# Mutating a nanobody against an acyl carrier protein

Target, an acyl carrier protein from Streptomycetaceae: MSTSTAEEGLVRRIAELLREVVGEDRAWLDAVGPDTRVDGELLVESHELASWNLALRHHYGDQVDLVAHVAGLDIDQIIELTVGDVAAHVTARREDGEDGATAAAAGPAGATSPTRSAGPTGSGV

Starting nanobody binder, numbered sequentially along its chain: QVQLQESGGGLVQAGGSLRLSCAASGNFRPGSLMGWYRQAPGKEREFVAAIFPGIIEYYADSVKGRFTISRDNAKNTVYLQMNSLKPEDTAVYYCASPSNRYWGQGTQVTVSS

A model of the two together, with the target as the first chain:
Amino acid sequence: MSTSTAEEGLVRRIAELLREVVGEDRAWLDAVGPDTRVDGELLVESHELASWNLALRHHYGDQVDLVAHVAGLDIDQIIELTVGDVAAHVTARREDGEDGATAAAAGPAGATSPTRSAGPTGSGV
Amino acid sequence: QVQLQESGGGLVQAGGSLRLSCAASGNFRPGSLMGWYRQAPGKEREFVAAIFPGIIEYYADSVKGRFTISRDNAKNTVYLQMNSLKPEDTAVYYCASPSNRYWGQGTQVTVSS
Repeated sequence: MSTSTAEEGLVRRIAELLREVVGEDRAWLDAVGPDTRVDGELLVESHELASWNLALRHHYGDQVDLVAHVAGLDIDQIIELTVGDVAAHVTARREDGEDGATAAAAGPAGATSPTRSAGPTGSGV
Repeated sequence: QVQLQESGGGLVQAGGSLRLSCAASGNFRPGSLMGWYRQAPGKEREFVAAIFPGIIEYYADSVKGRFTISRDNAKNTVYLQMNSLKPEDTAVYYCASPSNRYWGQGTQVTVSS
């Protein structure tokens, strides 16, 4: 089973996209995990969130829209939002692309939610 | 360290208006989530409004339609425009940064009947 590994891989890939937006280094990236809070721990500003959203949409397709997702949350949900929650949003909305070509596309239920077990891509992002 | 300085509180008659300001200084990050809370004597502190600029504004039900939160990113200042004030709005109003790690000293708002 690679469900947990696939989620860890996605978390790392989306954190790498954010690292480039905020201009941090490898040590910062290595400290990011699925339970890392976006507002309280990553200290993401609104313009950085917007830039991260554009990068996510470029990599995972136009159905991914983190800004719209955040706009639909209540205040407590925004405060508690984690990188893992962002990865779950991506998994639920991603199109078959670079990350989905190896694991997610293997399932016969590709139109059904690829679930928490969406597979890792062939190359590390 | 972040410092939050509220201003604009005071005494106002019911039906009146006030505008609170919260100036942030220090290692403050512009554009992050900012909010207002209030505490009346003998009561727990309660949420009033929050803003994540360009993303969303939140309001407690008790103030929706009467209060407006806004932000001037160039000045690192968050505002709370309070209209149609009621005696039950009387409280100390606190500015807070995301996740409520930083709080201002508070500014008193008193609404007389």

All structures here are computer models, and every binding effect is predicted from them rather than measured.

## A50L and P98V

Q: What do A50L in CDR2 and P98V in CDR3 do to the starting binder?

A: The predicted effect is strongly negative, so the start remains the current lead. Binder A50 rested against target I75, while binder P98 had no consistent contact. The mutant cannot be placed reliably on the target, leaving the cause unclear.

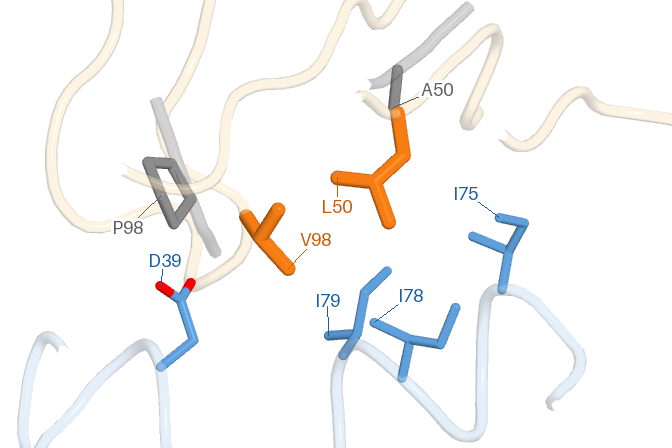
A50L and P98V near target D39, I75, I78 and I79, with old side chains gray, new ones orange and target residues blue. The close-ups each come from a single predicted structure, whose polar contacts are dashed; the text goes by what most predictions agree on, which may be fewer bonds.

## P30S and P53L

Q: What follows from replacing prolines with P30S in CDR1 and P53L in CDR2?

A: The pair is computed to be strongly favorable and becomes the current lead. Binder P30 only grazed target E45; in a shifted pose, S30 hydrogen-bonds to target E45 and S46 through backbone and side chain. Binder L53 keeps a backbone bond to target S46 and adds packing against L49. Serine's hydroxyl and backbone NH, both absent from proline, plausibly suit this polar patch, though either mutation may contribute.

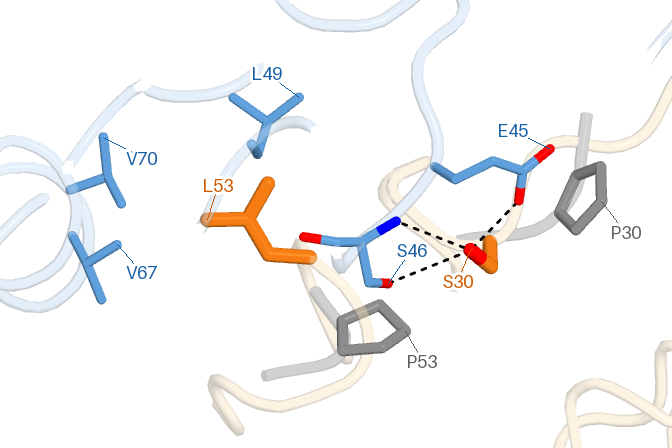
P30S and P53L beside target E45, S46 and L49, with the old binder overlaid on the new pose.

## S30M and F52Y

Q: How do S30M and the CDR2 mutation F52Y compare with the current lead?

A: Their predicted effect is negative, and neither is kept. Methionine loses binder S30's hydrogen bonds to target E45 and S46 as the pose shifts. Tyrosine retains the ring's contacts with target V70 and I78 but leaves D39.

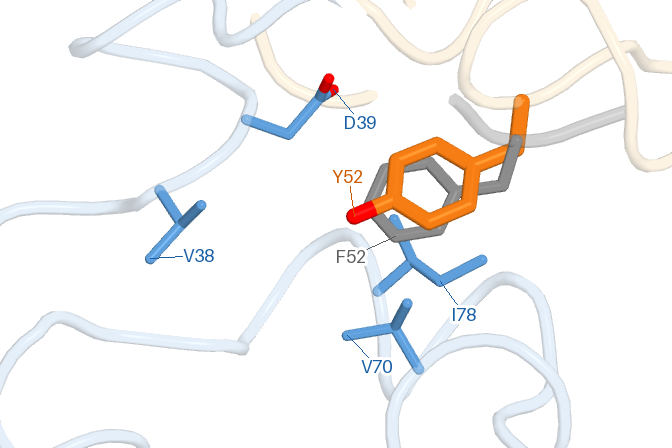
F52Y among target V38, D39, V70 and I78.

## G31Y and I56K

Q: What happens with G31Y in CDR1 and I56K in CDR2?

A: This mutant is computed to be unfavorable and is dropped. Binder G31's backbone bond to target V44 disappears, as do binder S30's bonds to target E45. Lysine stays against target A71 and adds a bond to its backbone, apparently too little to offset the rearranged CDR1 contacts.

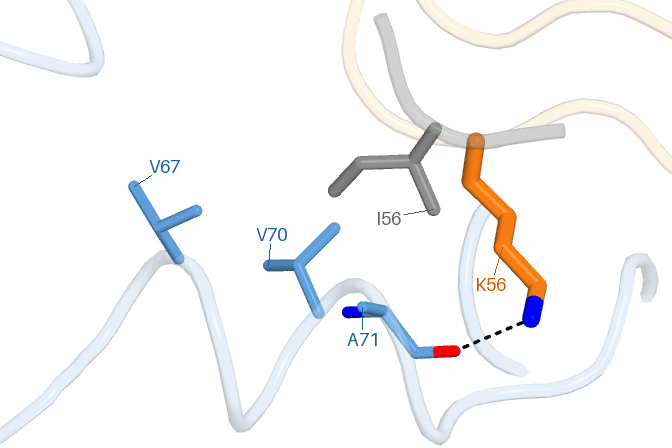
I56K near target V67, V70 and A71.

## R29H, L33T and A50T

Q: How does the binder respond to R29H and L33T in CDR1, plus A50T?

A: The predicted effect is strongly negative; the current lead stands. Histidine loses binder R29's salt bridge to target E45. Binder T33 gains a hydrogen bond to target D39 but gives up leucine's packing against target I75 and I78. Either loss could matter, while binder position 50 only skims target I75 before and after.

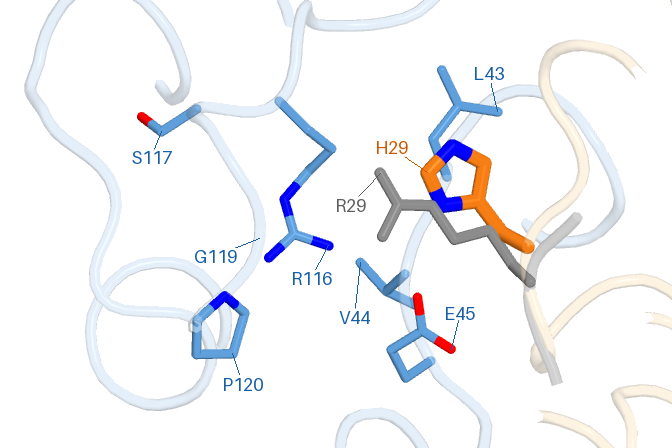
R29H near target L43, V44, E45 and R116.

## S30P and F52W

Q: What if S30P is combined with F52W?

A: The combination is computed to be unfavorable and is set aside. Tryptophan keeps phenylalanine's contacts, reaches target V38 and hydrogen-bonds to target D39. Proline, however, forfeits serine's bonds to target E45 and S46, which may outweigh those additions.

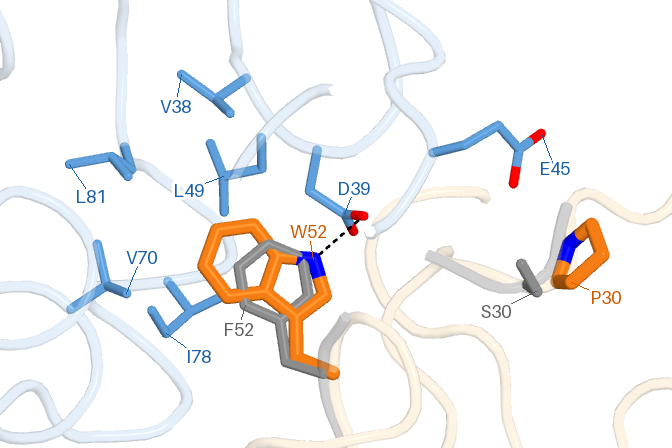
S30P and F52W near target V38, D39, E45 and V70, with the old binder overlaid on the new pose.

## L53F and I56N

Q: What comes of L53F with I56N?

A: The predicted effect is roughly neutral, so the current lead stays. Binder F53 touches target E45, S46 and L49 but loses the backbone bond to S46. Binder N56 remains against target A71 and bonds to the backbone of V70. Gains and losses may cancel.

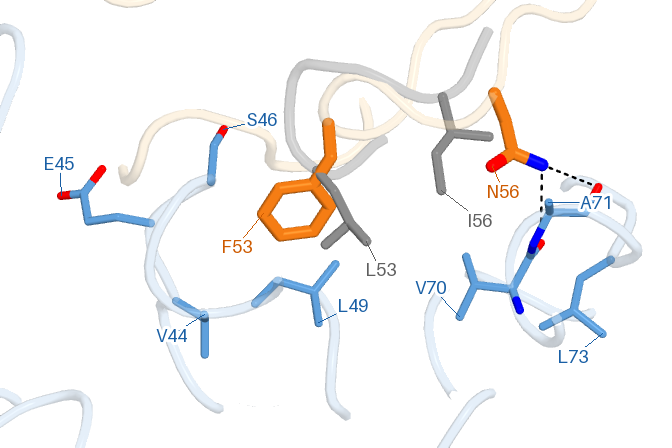
L53F and I56N beside target E45, S46, L49, V70 and A71.

## R29Y, G31V and G54Y

Q: How do R29Y, G31V and the CDR2 mutation G54Y fare together?

A: They are computed to be strongly unfavorable and are discarded. Binder Y54 leans on target S46, which glycine hardly reached. But binder R29's salt bridge and S30's bonds to target E45 vanish, along with binder G31's bond to target V44, suggesting that CDR1 loses its polar anchoring.

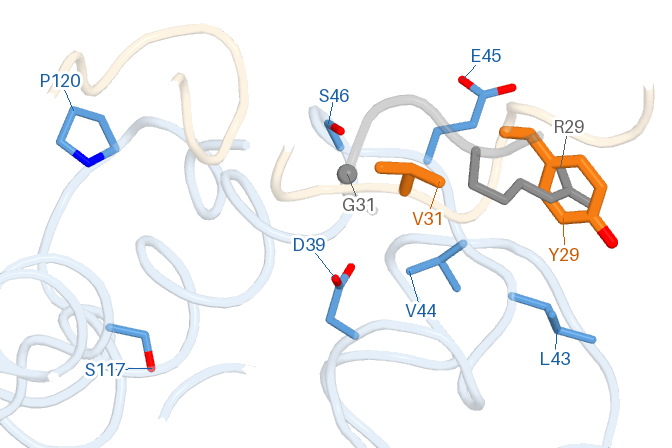
R29Y and G31V near target L43, V44, E45 and S46.

## G54D and Y58L

Q: What is the effect of G54D and Y58L, both in CDR2?

A: The predicted effect is positive, making this mutant the current lead. Aspartate supplies a hydrogen bond to target S46. Leucine gives up tyrosine's bond to the backbone of target V70 but lies against target D74, I75 and I78. An acceptor beside serine and a hydrocarbon beside isoleucines both make chemical sense, though their contributions cannot be separated.

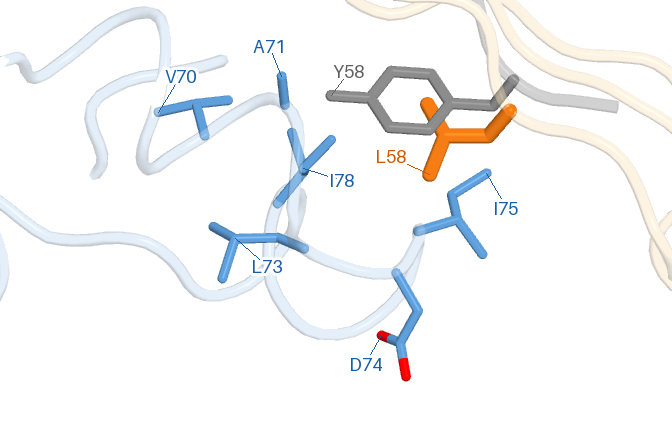
Y58L among target V70, D74, I75 and I78.

## S30A and L33H

Q: What do S30A and L33H do to this lead?

A: The mutations are computed to be strongly unfavorable, and neither carries forward. Alanine loses serine's bonds to target E45. Histidine adds a bond to target D39 but abandons leucine's contacts with target I75, I78 and I79, probably a poor trade for that nonpolar surface.

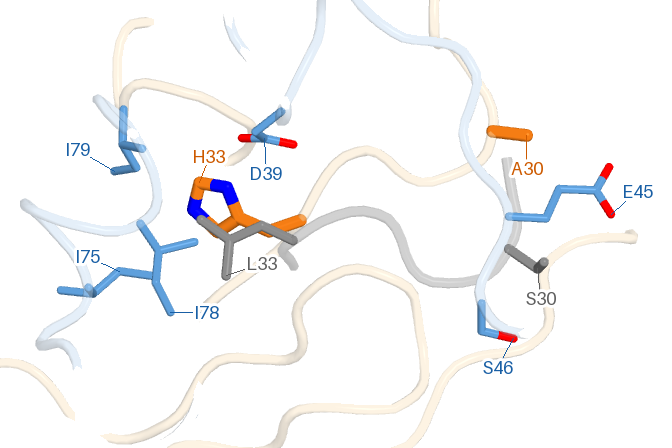
S30A and L33H near target D39, E45, I75, I78 and I79.

## S32N and L58E

Q: How does S32N in CDR1 perform alongside L58E?

A: The predicted effect is negative, leaving the current lead in place. Binder position 32 still makes only glancing contact around target D39. Binder E58 keeps target I75 but loses D74 and I78; its negative charge probably sits poorly beside an aspartate and nonpolar side chains.

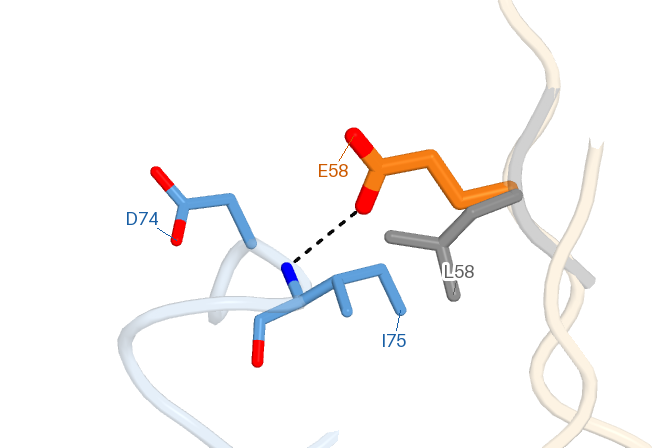
L58E beside target D74 and I75, with the old binder overlaid on the new pose.

## S30R and A50L

Q: What happens when S30R and A50L enlarge two small side chains?

A: This pair is computed to be strongly unfavorable and is dropped. Binder R30 makes a backbone bond with target S46 but merely touches E45, and binder R29 loses its salt bridge. Binder L50 contacts target I75, as alanine did, while binder L33 loses that contact, possibly through crowding.

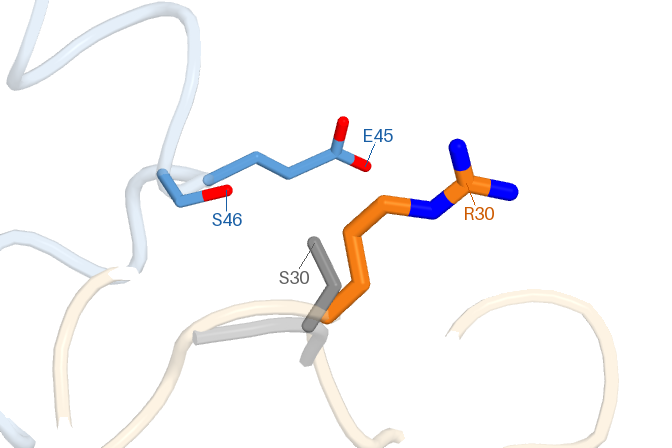
S30R next to target E45 and S46.

## L58F and S99A

Q: What results from L58F with S99A in CDR3?

A: The predicted effect is negative, so both are left behind. Phenylalanine meets the same target residues as leucine. Alanine gains contact with target I79 but lacks the hydroxyl that bonded to target D39. That loss may contribute, as may binder L33's separation from target I78.

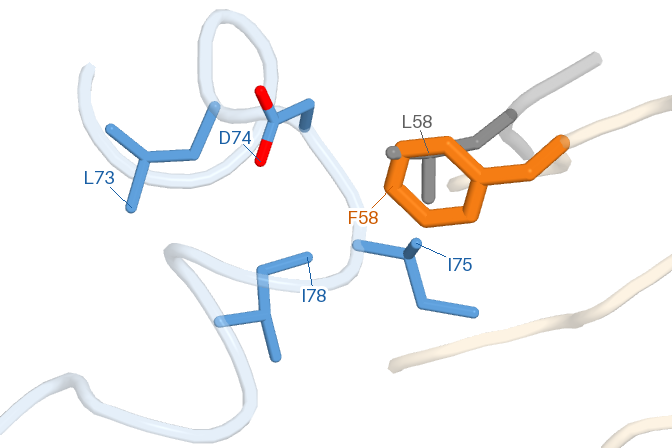
L58F near target L73, D74, I75 and I78.

## S30K and L58W

Q: How does a mutant carrying S30K and L58W compare?

A: It is computed to be unfavorable, and the current lead holds. Tryptophan reaches no target residues beyond leucine's. Lysine touches target E45 without serine's hydrogen bonds, and binder R29's salt bridge breaks as the pose shifts. Opposite charge alone seems insufficient at binder position 30.

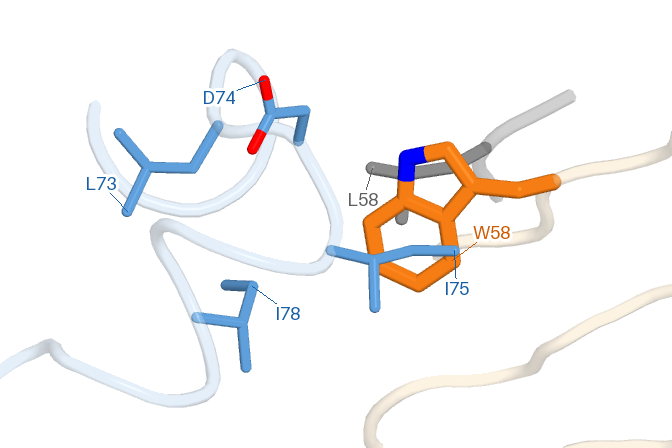
L58W beside target L73, D74, I75 and I78.

## L53F and N100L

Q: What if L53F is paired with N100L in CDR3?

A: The pair is computed to be about neutral and is not adopted. Phenylalanine rests on target L49 just as leucine did. Binder L100 sits more closely against target G40 than asparagine, without evident benefit.

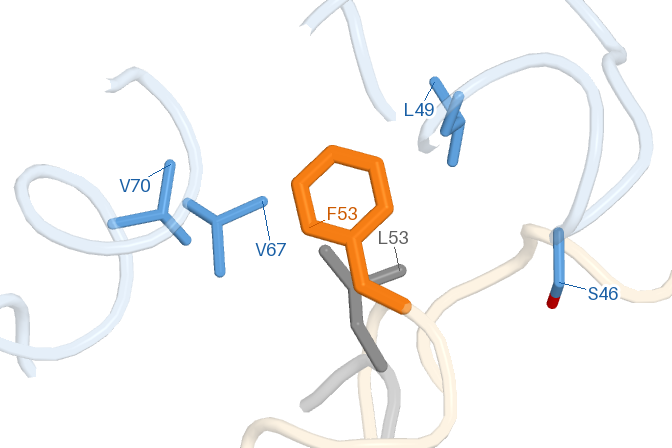
L53F near target S46, L49, V67 and V70.

## D54W and L58Y

Q: What do the aromatic mutations D54W and L58Y bring?

A: Their predicted effect is negative; neither is retained. Tryptophan exchanges aspartate's hydrogen bond to target S46 for packing against target S46 and A50. Tyrosine bonds to the backbone of target V70 and L73 but loses I78. The new contacts apparently fail to repay the old.

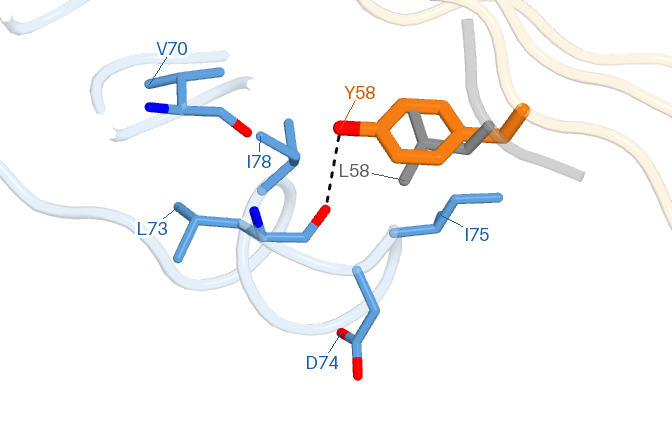
L58Y among target V70, L73, D74, I75 and I78.

## R29Y and L33F

Q: How do R29Y and L33F affect the current lead?

A: They are computed to be unfavorable and are set aside. Tyrosine spreads across target loop residues including L43, E45, R116 and P120, but cannot reproduce arginine's salt bridge. Phenylalanine adds packing against target D39 while losing I78. Broader contact need not mean stronger predicted binding.

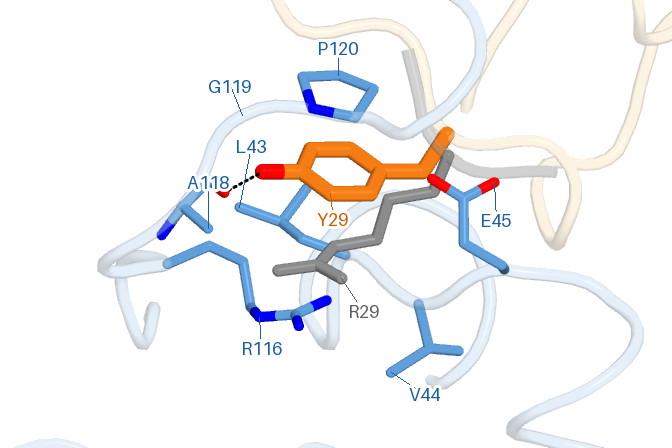
R29Y near target L43, E45, R116, A118 and P120, with the old binder overlaid on the new pose.

## F28I, S32E and N100L

Q: What follows from F28I and S32E in CDR1, together with N100L?

A: The predicted effect is positive, and this mutant becomes the current lead. All three positions had little contact before. Now binder I28 grazes target P120, binder L100 rests against target G40, and binder E32 bonds to that glycine's backbone despite the nearby like charge of target D39. N100L was neutral alongside L53F, so the CDR1 mutations may matter, but none is isolated.

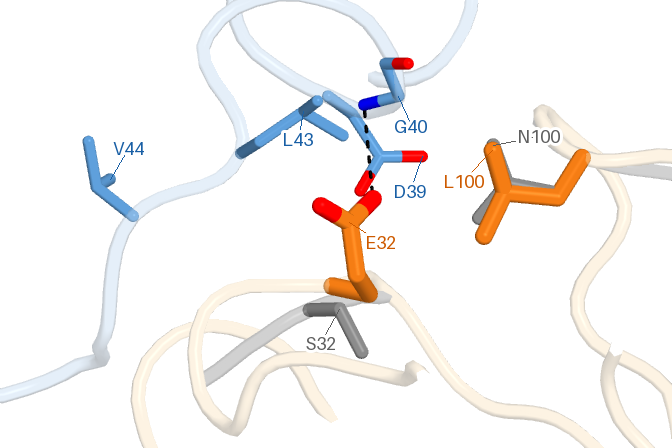
S32E and N100L near target D39, G40, L43 and V44, with the old binder overlaid on the new pose.

## I28V, L33K and L58V

Q: What happens with I28V, L33K and L58V?

A: The mutant is computed to be strongly unfavorable and is discarded. It has no reliable modelled pose, so new contacts cannot explain the result. Binder L33 lay against target I75 and I79, where lysine's charge would plausibly be costly, and shortening binder L58 could reduce packing against target I75 and I78.

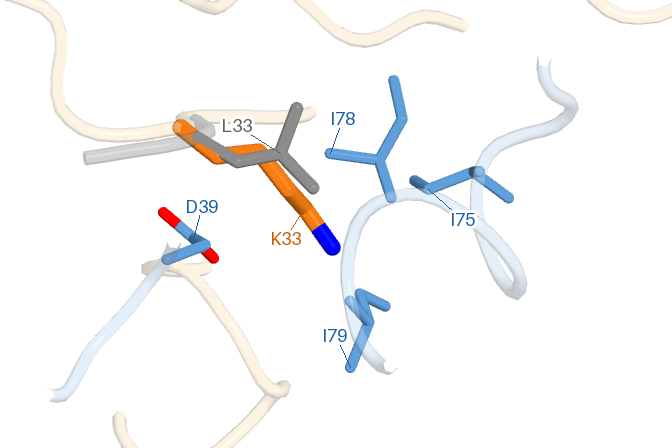
L33K near target D39, I75, I78 and I79, with the mutant overlaid on the earlier design's pose.

## The resulting binder

The best design carries F28I, P30S, S32E, P53L, G54D, Y58L and N100L, whose combined predicted effect relative to the start is strongly positive.

Final sequence: QVQLQESGGGLVQAGGSLRLSCAASGNIRSGELMGWYRQAPGKEREFVAAIFLDIIELYADSVKGRFTISRDNAKNTVYLQMNSLKPEDTAVYYCASPSLRYWGQGTQVTVSS

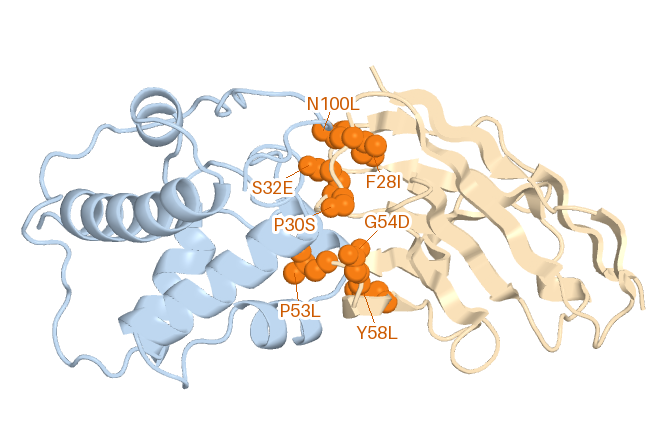
The final complex, with the target pale blue, the binder pale orange and side chains that differ from the start as orange spheres.

## What this target wants

Around target V44, E45 and S46, the predictions favor specific polar partners: binder R29 for a salt bridge, S30 and G31 for close hydrogen bonding, and D54 as an acceptor. At target D39 and G40, the preferred design supplies hydrogen bonds from binder E32, S99 and the L33 backbone, with binder L100 packed alongside.

Against target I75, I78 and I79, the predictions favor leucines at binder positions 33 and 58, with a small alanine at 50. Binder F52, L53 and I56 extend this nonpolar surface over target L49, V70 and A71, and binder position 53 appears to tolerate phenylalanine too.

Because the mutations came in groups, these preferences are inferences. The predictions argue against replacing binder R29, S30 or G31, putting polar or charged side chains at 33, enlarging 50, or placing glutamate or an aromatic ring at 58.